The target is the protein Plasmid stabilization system: MIKYQIVADPRVANDLKEARDFLTSRRKGYGSKFLKEYKALLKTLQSNPEFQLRYKNIHCLPLKTFRYMVHFTVDIPNKTVHIYAVLSTHQNPNKHWL

The starting minibinder is: MMTKEEVVELFRRKFEAGVREIKESGKYSAENLYHARGNAALATFMELMEANLFEFTKEANREINRGAKRIYEKALREYEASQ

Structure prediction before any mutation:
């Protein structure tokens, strides 16, 4: 099994903090669930070689429950996934599905 | 519950481990120092959240980020001096 290295832009920790704080303010447990979904998506990207090959031209993927996208690239020669940002798909102050 | 200073120290330990790894693997570069910074920041945040060791406020987060940035900038200067 080929395991890809994860490299994160320094902004990602802050993106996650902000998303967690926002989601926790909306409903108890949402921040926790959001972080869990983020980790699961990264584990999939890191450990599934078909994923890395299939997604070499795809630069973001959605979380399962929350309207957030994880932005990344895949460097196949160096077996590295680079996470650039974690951003809400909605910046409109109107209601979100969550 | 960790203090802000203890959180910055946790970042420093993770960052310095990343720097050692890139040096030992022959990948010592400004780009890889920047990645080591990002990885350490993320790993620190995730560890604190999983263990419920810290409550992030805006002020605390700003202070932690400033400390982490200083640690990174020192390492970058050392890299540049070694070129």
């Amino acid at each position: 099994m080929i395991k890809y290295q994860i490299v994160a832009d320094p902004r990602v920790a802050n993106d996650l903090k902000e998303a967690r704080d926002f989601l926790t303010s909306r409903r108890k447990g949402y921040g926790s669930k959001f972080l869990k979904e983020y980790k699961a998506l990264l584990k999939t990207l890191q450990s599934n070689p078909e994923f890395q090959l299939r997604y070499k031209n795809i630069h973001c993927l959605p979380l399962k429950t929350f309207r957030y996208m994880v932005h990344f690239t895949v460097d196949i020669p160096n077996k590295t996934v680079h996470i650039y940002a974690v951003l809400s798909t909605h910046q409109n102050p109107n209601k979100h599905w969550l | 519950m960790m203090t802000k200073e203890e959180v910055v120290e946790l970042f420093r330990r993770k960052f310095e481990a990343g720097v050692r790894e890139i040096k030992e693997s022959g990948k010592y570069s400004a780009e890889n120092l920047y990645h080591a910074r990002g990885n350490a920041a993320l790993a620190t945040f995730m560890e604190l959240m999983e263990a419920n060791l810290f409550e992030f406020t805006k002020e605390a987060n700003r202070e932690i980020n400033r400390g982490a940035k200083r640690i990174y900038e020192k390492a970058l200067r050392e890299y540049e001096a070694s070129q």

All structures and outcomes here are computed predictions, and none has been measured in an experiment.

Binder Tyr34 hydrogen-bonds to target Asp9 and rests against it and Pro10. Is the mutant with arginine in place of Tyr34 predicted to improve on the parent sequence, the best design so far? No, they are roughly equal, and tyrosine stays. Arginine forms a salt bridge with Asp9 and still meets Pro10, while binder Met49 loses contact with target Leu35. One polar interaction seems to stand in for another.

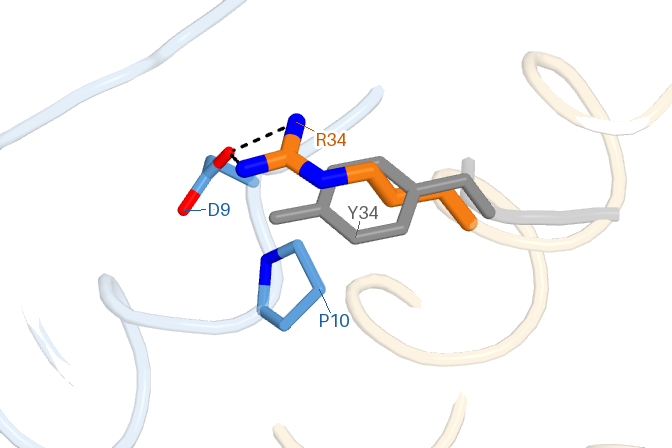
Arginine (orange) in place of binder Tyr34 (gray), with target Asp9 and Pro10 in blue. In every panel, a dashed line is a polar contact in that particular model; only those that persist from model to model count as bonds in the text.

Binder Glu50 forms a salt bridge with target Lys39. Does isoleucine in place of Glu50 weaken or strengthen the predicted association? It weakens it greatly, and the swap is dropped. The mutant has no reliable placement on the target, perhaps because a branched, oily side chain is a poor neighbour for the charged lysine.

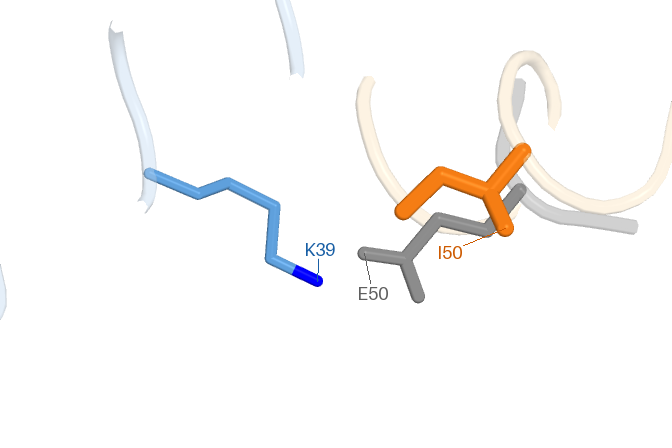
Isoleucine in place of binder Glu50, beside target Lys39.

Binder Arg37 lies against target Pro10. Would tryptophan in place of Arg37 be likely to compromise the binder's hold? Unlikely; the hold is predicted to tighten, and this mutant becomes the parent sequence. Tryptophan touches the same proline, and its broad, flat face probably suits that nonpolar ring better.

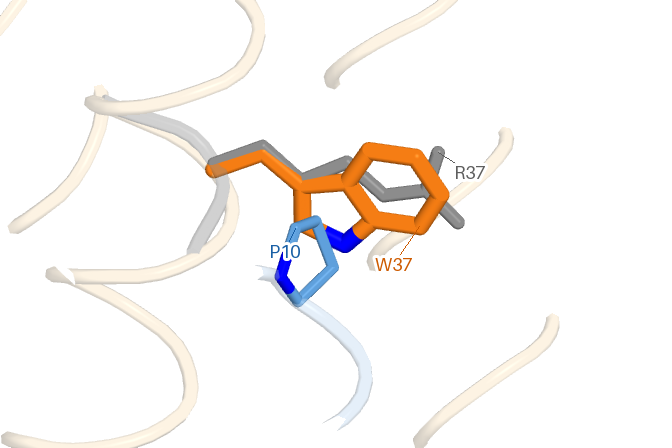
Tryptophan in place of binder Arg37, beside target Pro10.

Binder Gly38 only grazes target Ala8, Asp9 and Pro10. How does phenylalanine in place of Gly38 stack up against the parent sequence on predicted binding? Far behind it, so glycine stays. No dependable complex emerges, which suggests that the binder's second helix passes too close to the target here to admit a ring.

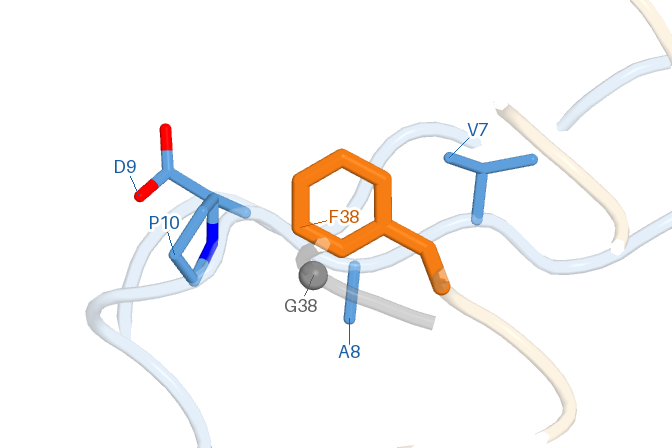
Phenylalanine in place of binder Gly38, with target Val7, Ala8, Asp9 and Pro10.

Binder Tyr34 meets target Asp9 and Pro10, while binder Phe45 covers target Leu16, Lys17, Arg20 and Leu35. Is glutamate in place of Tyr34, with leucine in place of Phe45, a predicted improvement? No, it is a large step backward, and neither swap is kept. The binding arrangement becomes uncertain. Glutamate may repel Asp9 and leucine may underfill its patch, but their effects cannot be separated.

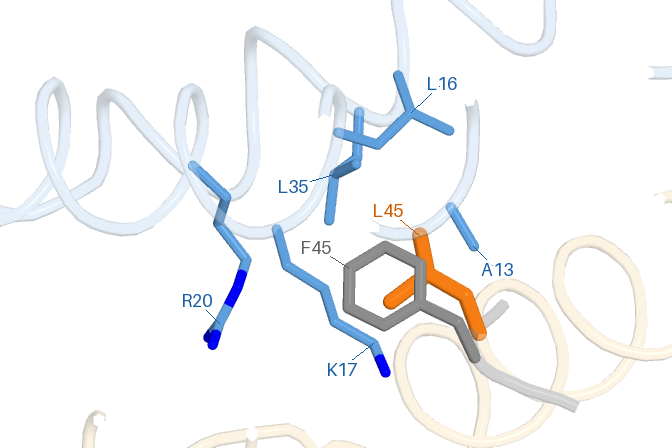
Leucine in place of binder Phe45, with target Leu16, Lys17, Arg20 and Leu35.

Does tryptophan in place of binder Phe45, on that same patch of four target residues, weaken or strengthen the modelled association? It weakens it, so phenylalanine remains. Tryptophan reaches all four, so the contacts do not explain the loss; the larger ring may simply fit less comfortably.

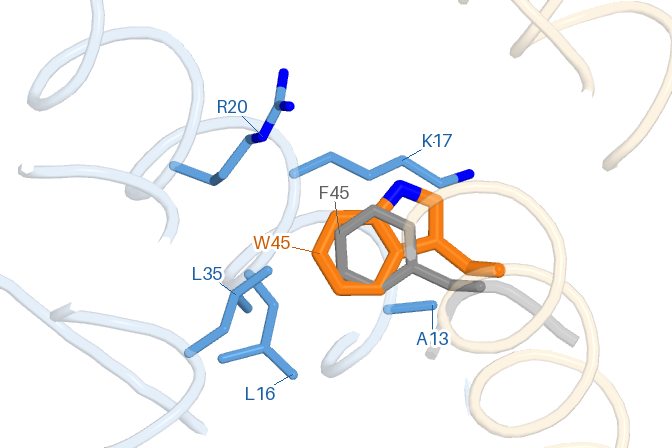
Tryptophan in place of binder Phe45, with target Leu16, Lys17, Arg20 and Leu35.

Binder His35 sits against target Val7 and His82, both on strands. Would phenylalanine in place of His35 be likely to compromise the hold? Unlikely; the computed hold tightens, and the swap joins the parent sequence. The partners are unchanged, but a less polar ring is probably a better cover for the valine.

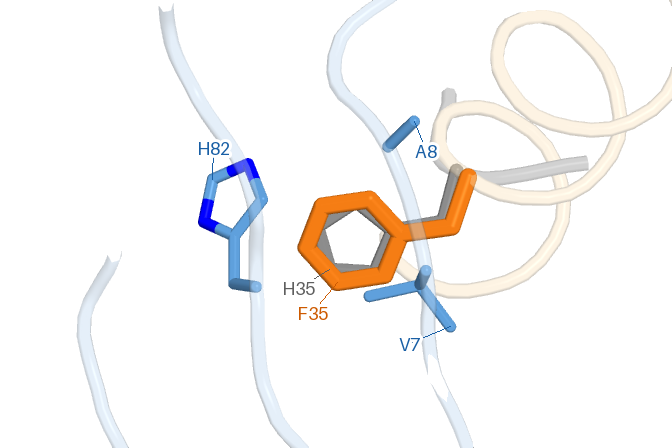
Phenylalanine in place of binder His35, with target Val7, Ala8 and His82.

Binder Leu42 touches target Leu16 and Tyr38, and binder Glu50 pairs with target Lys39. How does isoleucine in place of Leu42, with glutamine in place of Glu50, compare with the parent sequence on predicted binding? It comes out ahead, and both swaps are carried forward. Ile42 nestles against target Val12, Ala13 and Leu16, Gln50 hardly reaches Lys39, and binder Met46 gains contact with target Tyr38. Better nonpolar packing may be responsible, though neither swap can be credited alone. In this combination the salt bridge appears dispensable.

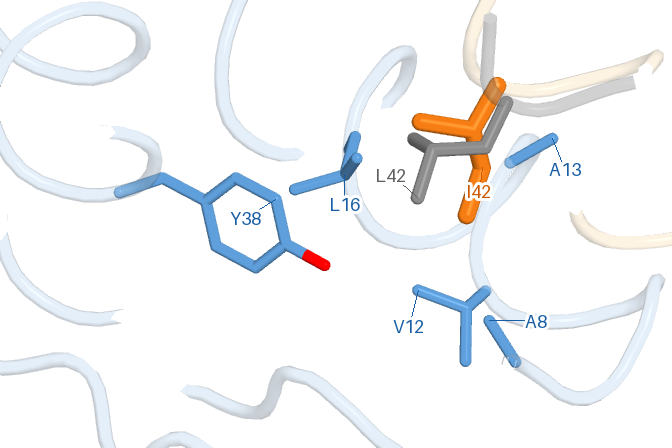
Isoleucine in place of binder Leu42, with target Val12, Ala13, Leu16 and Tyr38.

Binder Asn39 hydrogen-bonds to the backbone of target Ile6 and Ala8, and binder Met46 lies against target Leu35, Tyr38 and Lys39. Is phenylalanine in place of both Asn39 and Met46 predicted to be an improvement? No, it is a major step backward, and both swaps are discarded. The binder finds no convincing position. Lost hydrogen bonds, crowding by rigid rings, or both could be the cause.

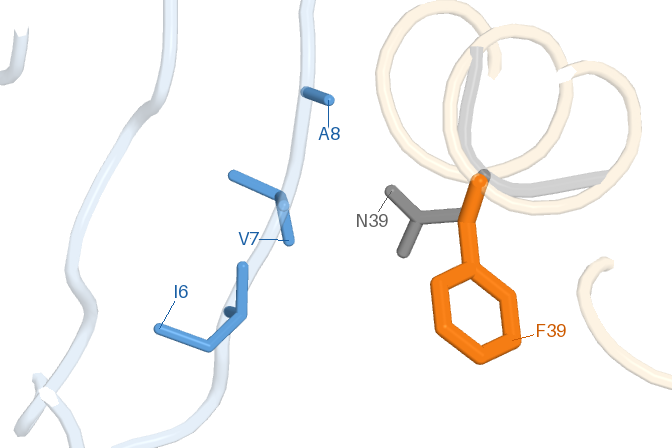
Phenylalanine in place of binder Asn39, overlaid on the parent's pose, with target Ile6, Val7 and Ala8.

Does methionine in place of binder Asn39, the partner of that target backbone, weaken or strengthen the predicted association on its own? It weakens it sharply, and asparagine stays. The complex cannot be modelled with confidence. Methionine lacks an amide that both donates and accepts hydrogen bonds, which is probably what this target strand needs.

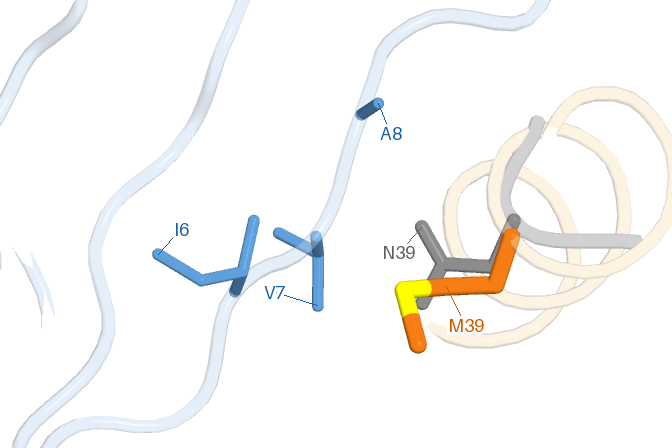
Methionine in place of binder Asn39, overlaid on the parent's pose, with target Ile6, Val7 and Ala8.

Binder Phe35 rests on target Val7 and His82, while binder Ala41 just brushes target Ala13. Would valine in place of Phe35, with histidine in place of Ala41, be likely to compromise the hold? Yes, severely by prediction, so neither is kept. No trustworthy arrangement results. Valine may be too short or histidine too bulky, and the pair does not reveal which.

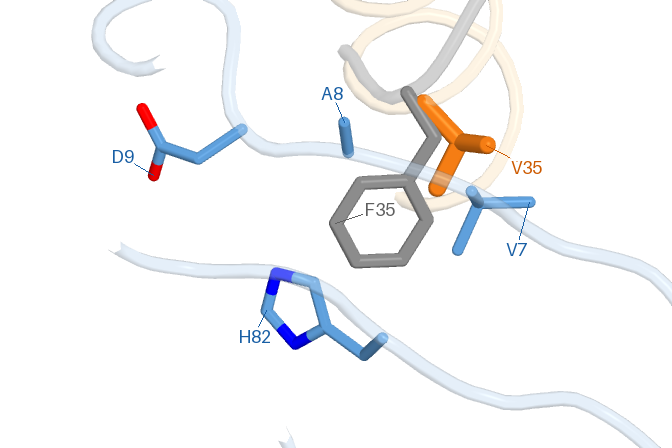
Valine in place of binder Phe35, overlaid on the parent's pose, with target Val7 and His82.

Binder Gln50 makes only glancing contact with target Lys39. How does tyrosine in place of Gln50 stack up against the parent sequence on computed binding? Behind it, and glutamine remains. Tyrosine finds no lasting partner on the target. This position seems to prefer a flexible polar side chain to a bulky or oily one.

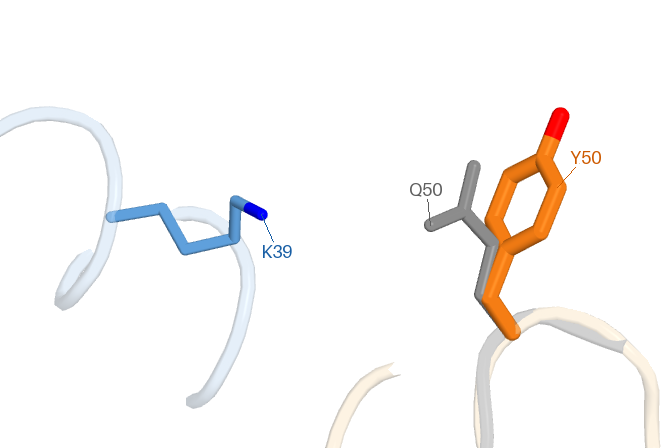
Tyrosine in place of binder Gln50, with target Lys39.

Binder Gly38 skims target Ala8 through Pro10, and binder Phe45 covers target Leu16, Lys17, Arg20 and Leu35. Is alanine in place of Gly38, with leucine in place of Phe45, expected to improve on the parent sequence? No, it is a long step backward, and both are dropped. The binder's placement is unresolved. Even a methyl group might crowd position 38, but leucine could equally be at fault by covering less surface.

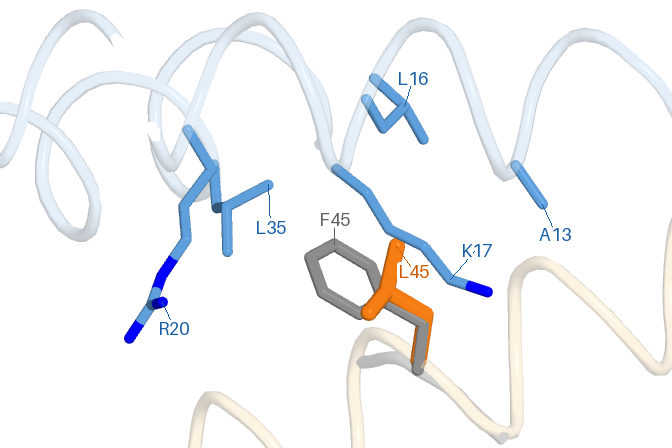
Leucine in place of binder Phe45, overlaid on the parent's pose, with target Leu16, Lys17, Arg20 and Leu35.

Binder Phe35 touches target Val7 and His82, and Asn61, on the binder's third helix, hydrogen-bonds to target Asn14 and Lys17. Does methionine in place of Phe35, with serine in place of Asn61, weaken or strengthen the predicted association? It weakens it greatly, and the parent sequence stands. Methionine keeps both partners, while serine touches Lys17 but makes neither hydrogen bond. Those missing bonds plausibly matter, although losing the ring may contribute.

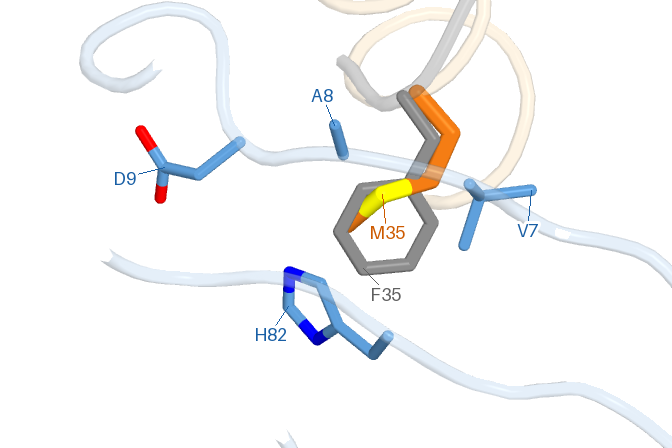
Methionine in place of binder Phe35, with target Val7 and His82.

Binder Ile42 fits against target Val12, Ala13 and Leu16. Would glutamine in place of Ile42 be likely to compromise the hold? Yes, the modelled hold loosens, so isoleucine stays. Glutamine touches target Leu16 and Tyr38 and hydrogen-bonds to the latter. Binder Gln50 gains a hydrogen bond to target Lys39, but binder Asn39 loses its bond to target Ile6. The new bonds apparently cannot repay that loss and the cost of a polar group in an oily patch.

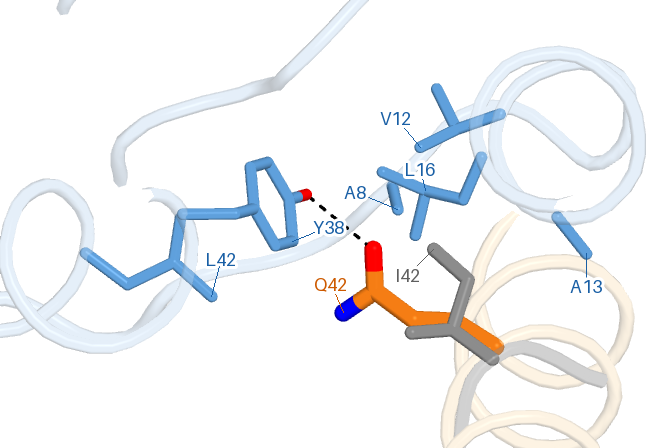
Glutamine in place of binder Ile42, with target Val12, Ala13, Leu16 and Tyr38.

How does isoleucine in place of binder Phe35, the ring against target Val7 and His82, measure up to the parent sequence on predicted binding? It falls far behind and is set aside. No reliable binding position appears. Being hydrophobic is seemingly not enough here, and the reach and flatness of a ring probably count.

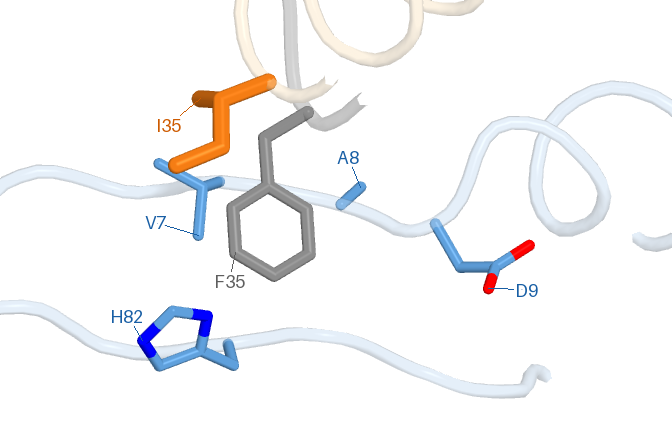
Isoleucine in place of binder Phe35, with target Val7 and His82.

Binder Met46 contacts target Leu35, Tyr38 and Lys39. Is glycine in place of Met46 a predicted improvement? No, it is a large step backward, and methionine is retained. The model cannot settle on a complex. Glycine removes the whole side chain, probably leaving a gap, and may also destabilize the binder's helix.

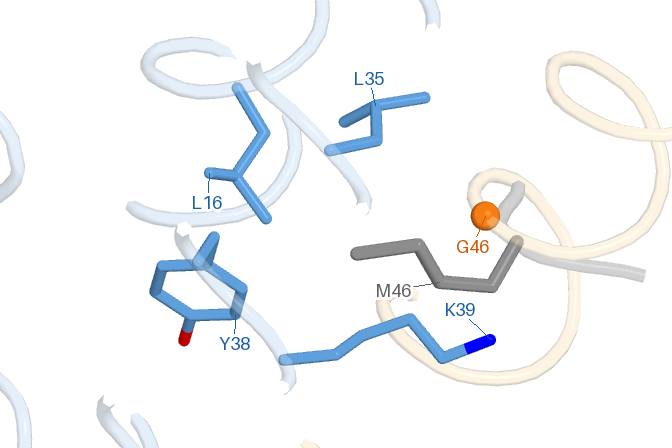
Glycine in place of binder Met46, overlaid on the parent's pose, with target Leu35, Tyr38 and Lys39.

Does tyrosine in place of binder Phe35, again facing target Val7 and His82, weaken or strengthen the computed association? It does neither to any clear degree, so phenylalanine stays. Tyrosine keeps both contacts, adds target Ala8 and hydrogen-bonds to His82. That bond may only offset the cost of drawing its hydroxyl out of water.

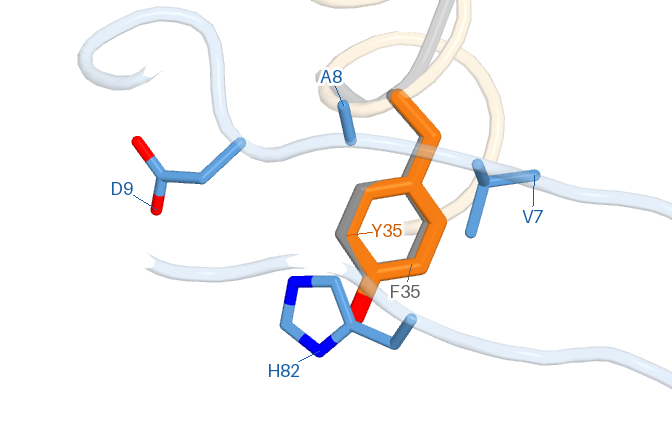
Tyrosine in place of binder Phe35, with target Val7, Ala8 and His82.

Lys27, in a binder loop, scarcely meets target Gln5. Would arginine in place of Lys27 be likely to compromise the hold? Unlikely; the predicted hold stays about the same, and lysine is kept. Arginine's contact with Gln5 is just as faint, so exchanging positive side chains at this fringe probably matters little.

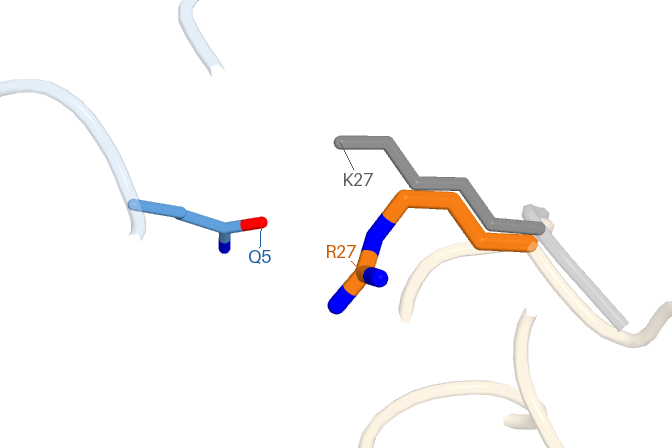
Arginine in place of binder Lys27, near target Gln5.

The best design overall carries Phe35, Trp37, Ile42 and Gln50, and is predicted to bind far better than the starting minibinder, with a confidently modelled interface. Its sequence is: MMTKEEVVELFRRKFEAGVREIKESGKYSAENLYFAWGNAAIATFMELMQANLFEFTKEANREINRGAKRIYEKALREYEASQ

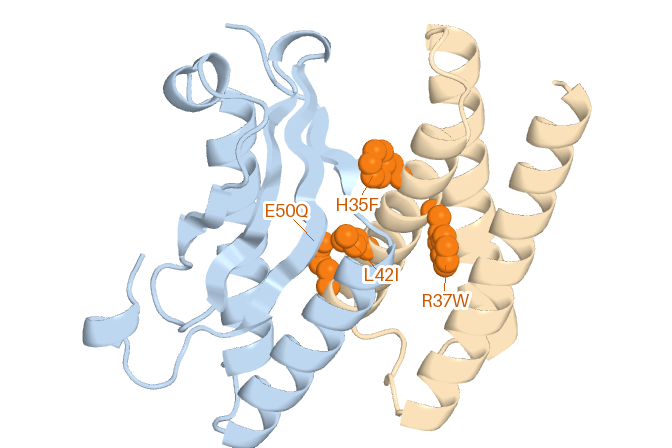
The final complex, with the target pale blue, the binder pale orange and the side chains that differ from the start as orange spheres.

Against this target, the predictions favor a binder whose second helix carries most of the interface. They favor phenylalanine or tyrosine at position 35 against target Val7 and His82, tryptophan at 37 on target Pro10, and tyrosine or arginine at 34 to engage target Asp9. Further along, binder Ile42, Phe45, Met46 and Met49 supply nonpolar cover for the target's helices around Leu16 and Leu35, and binder Phe56 leans on target Lys17. The favored polar anchors are asparagines: binder Asn39 for the backbone of target Ile6 and Ala8, and binder Asn61 and Asn65 for target Asn14. Glycine suits binder position 38, and a flexible polar residue suits 50.

The predictions argue against giving the binder a branched aliphatic residue at 35, bulk at 38, a nonpolar residue at 39, a polar one at 42, a larger ring at 45, glycine at 46, or isoleucine or tyrosine at 50.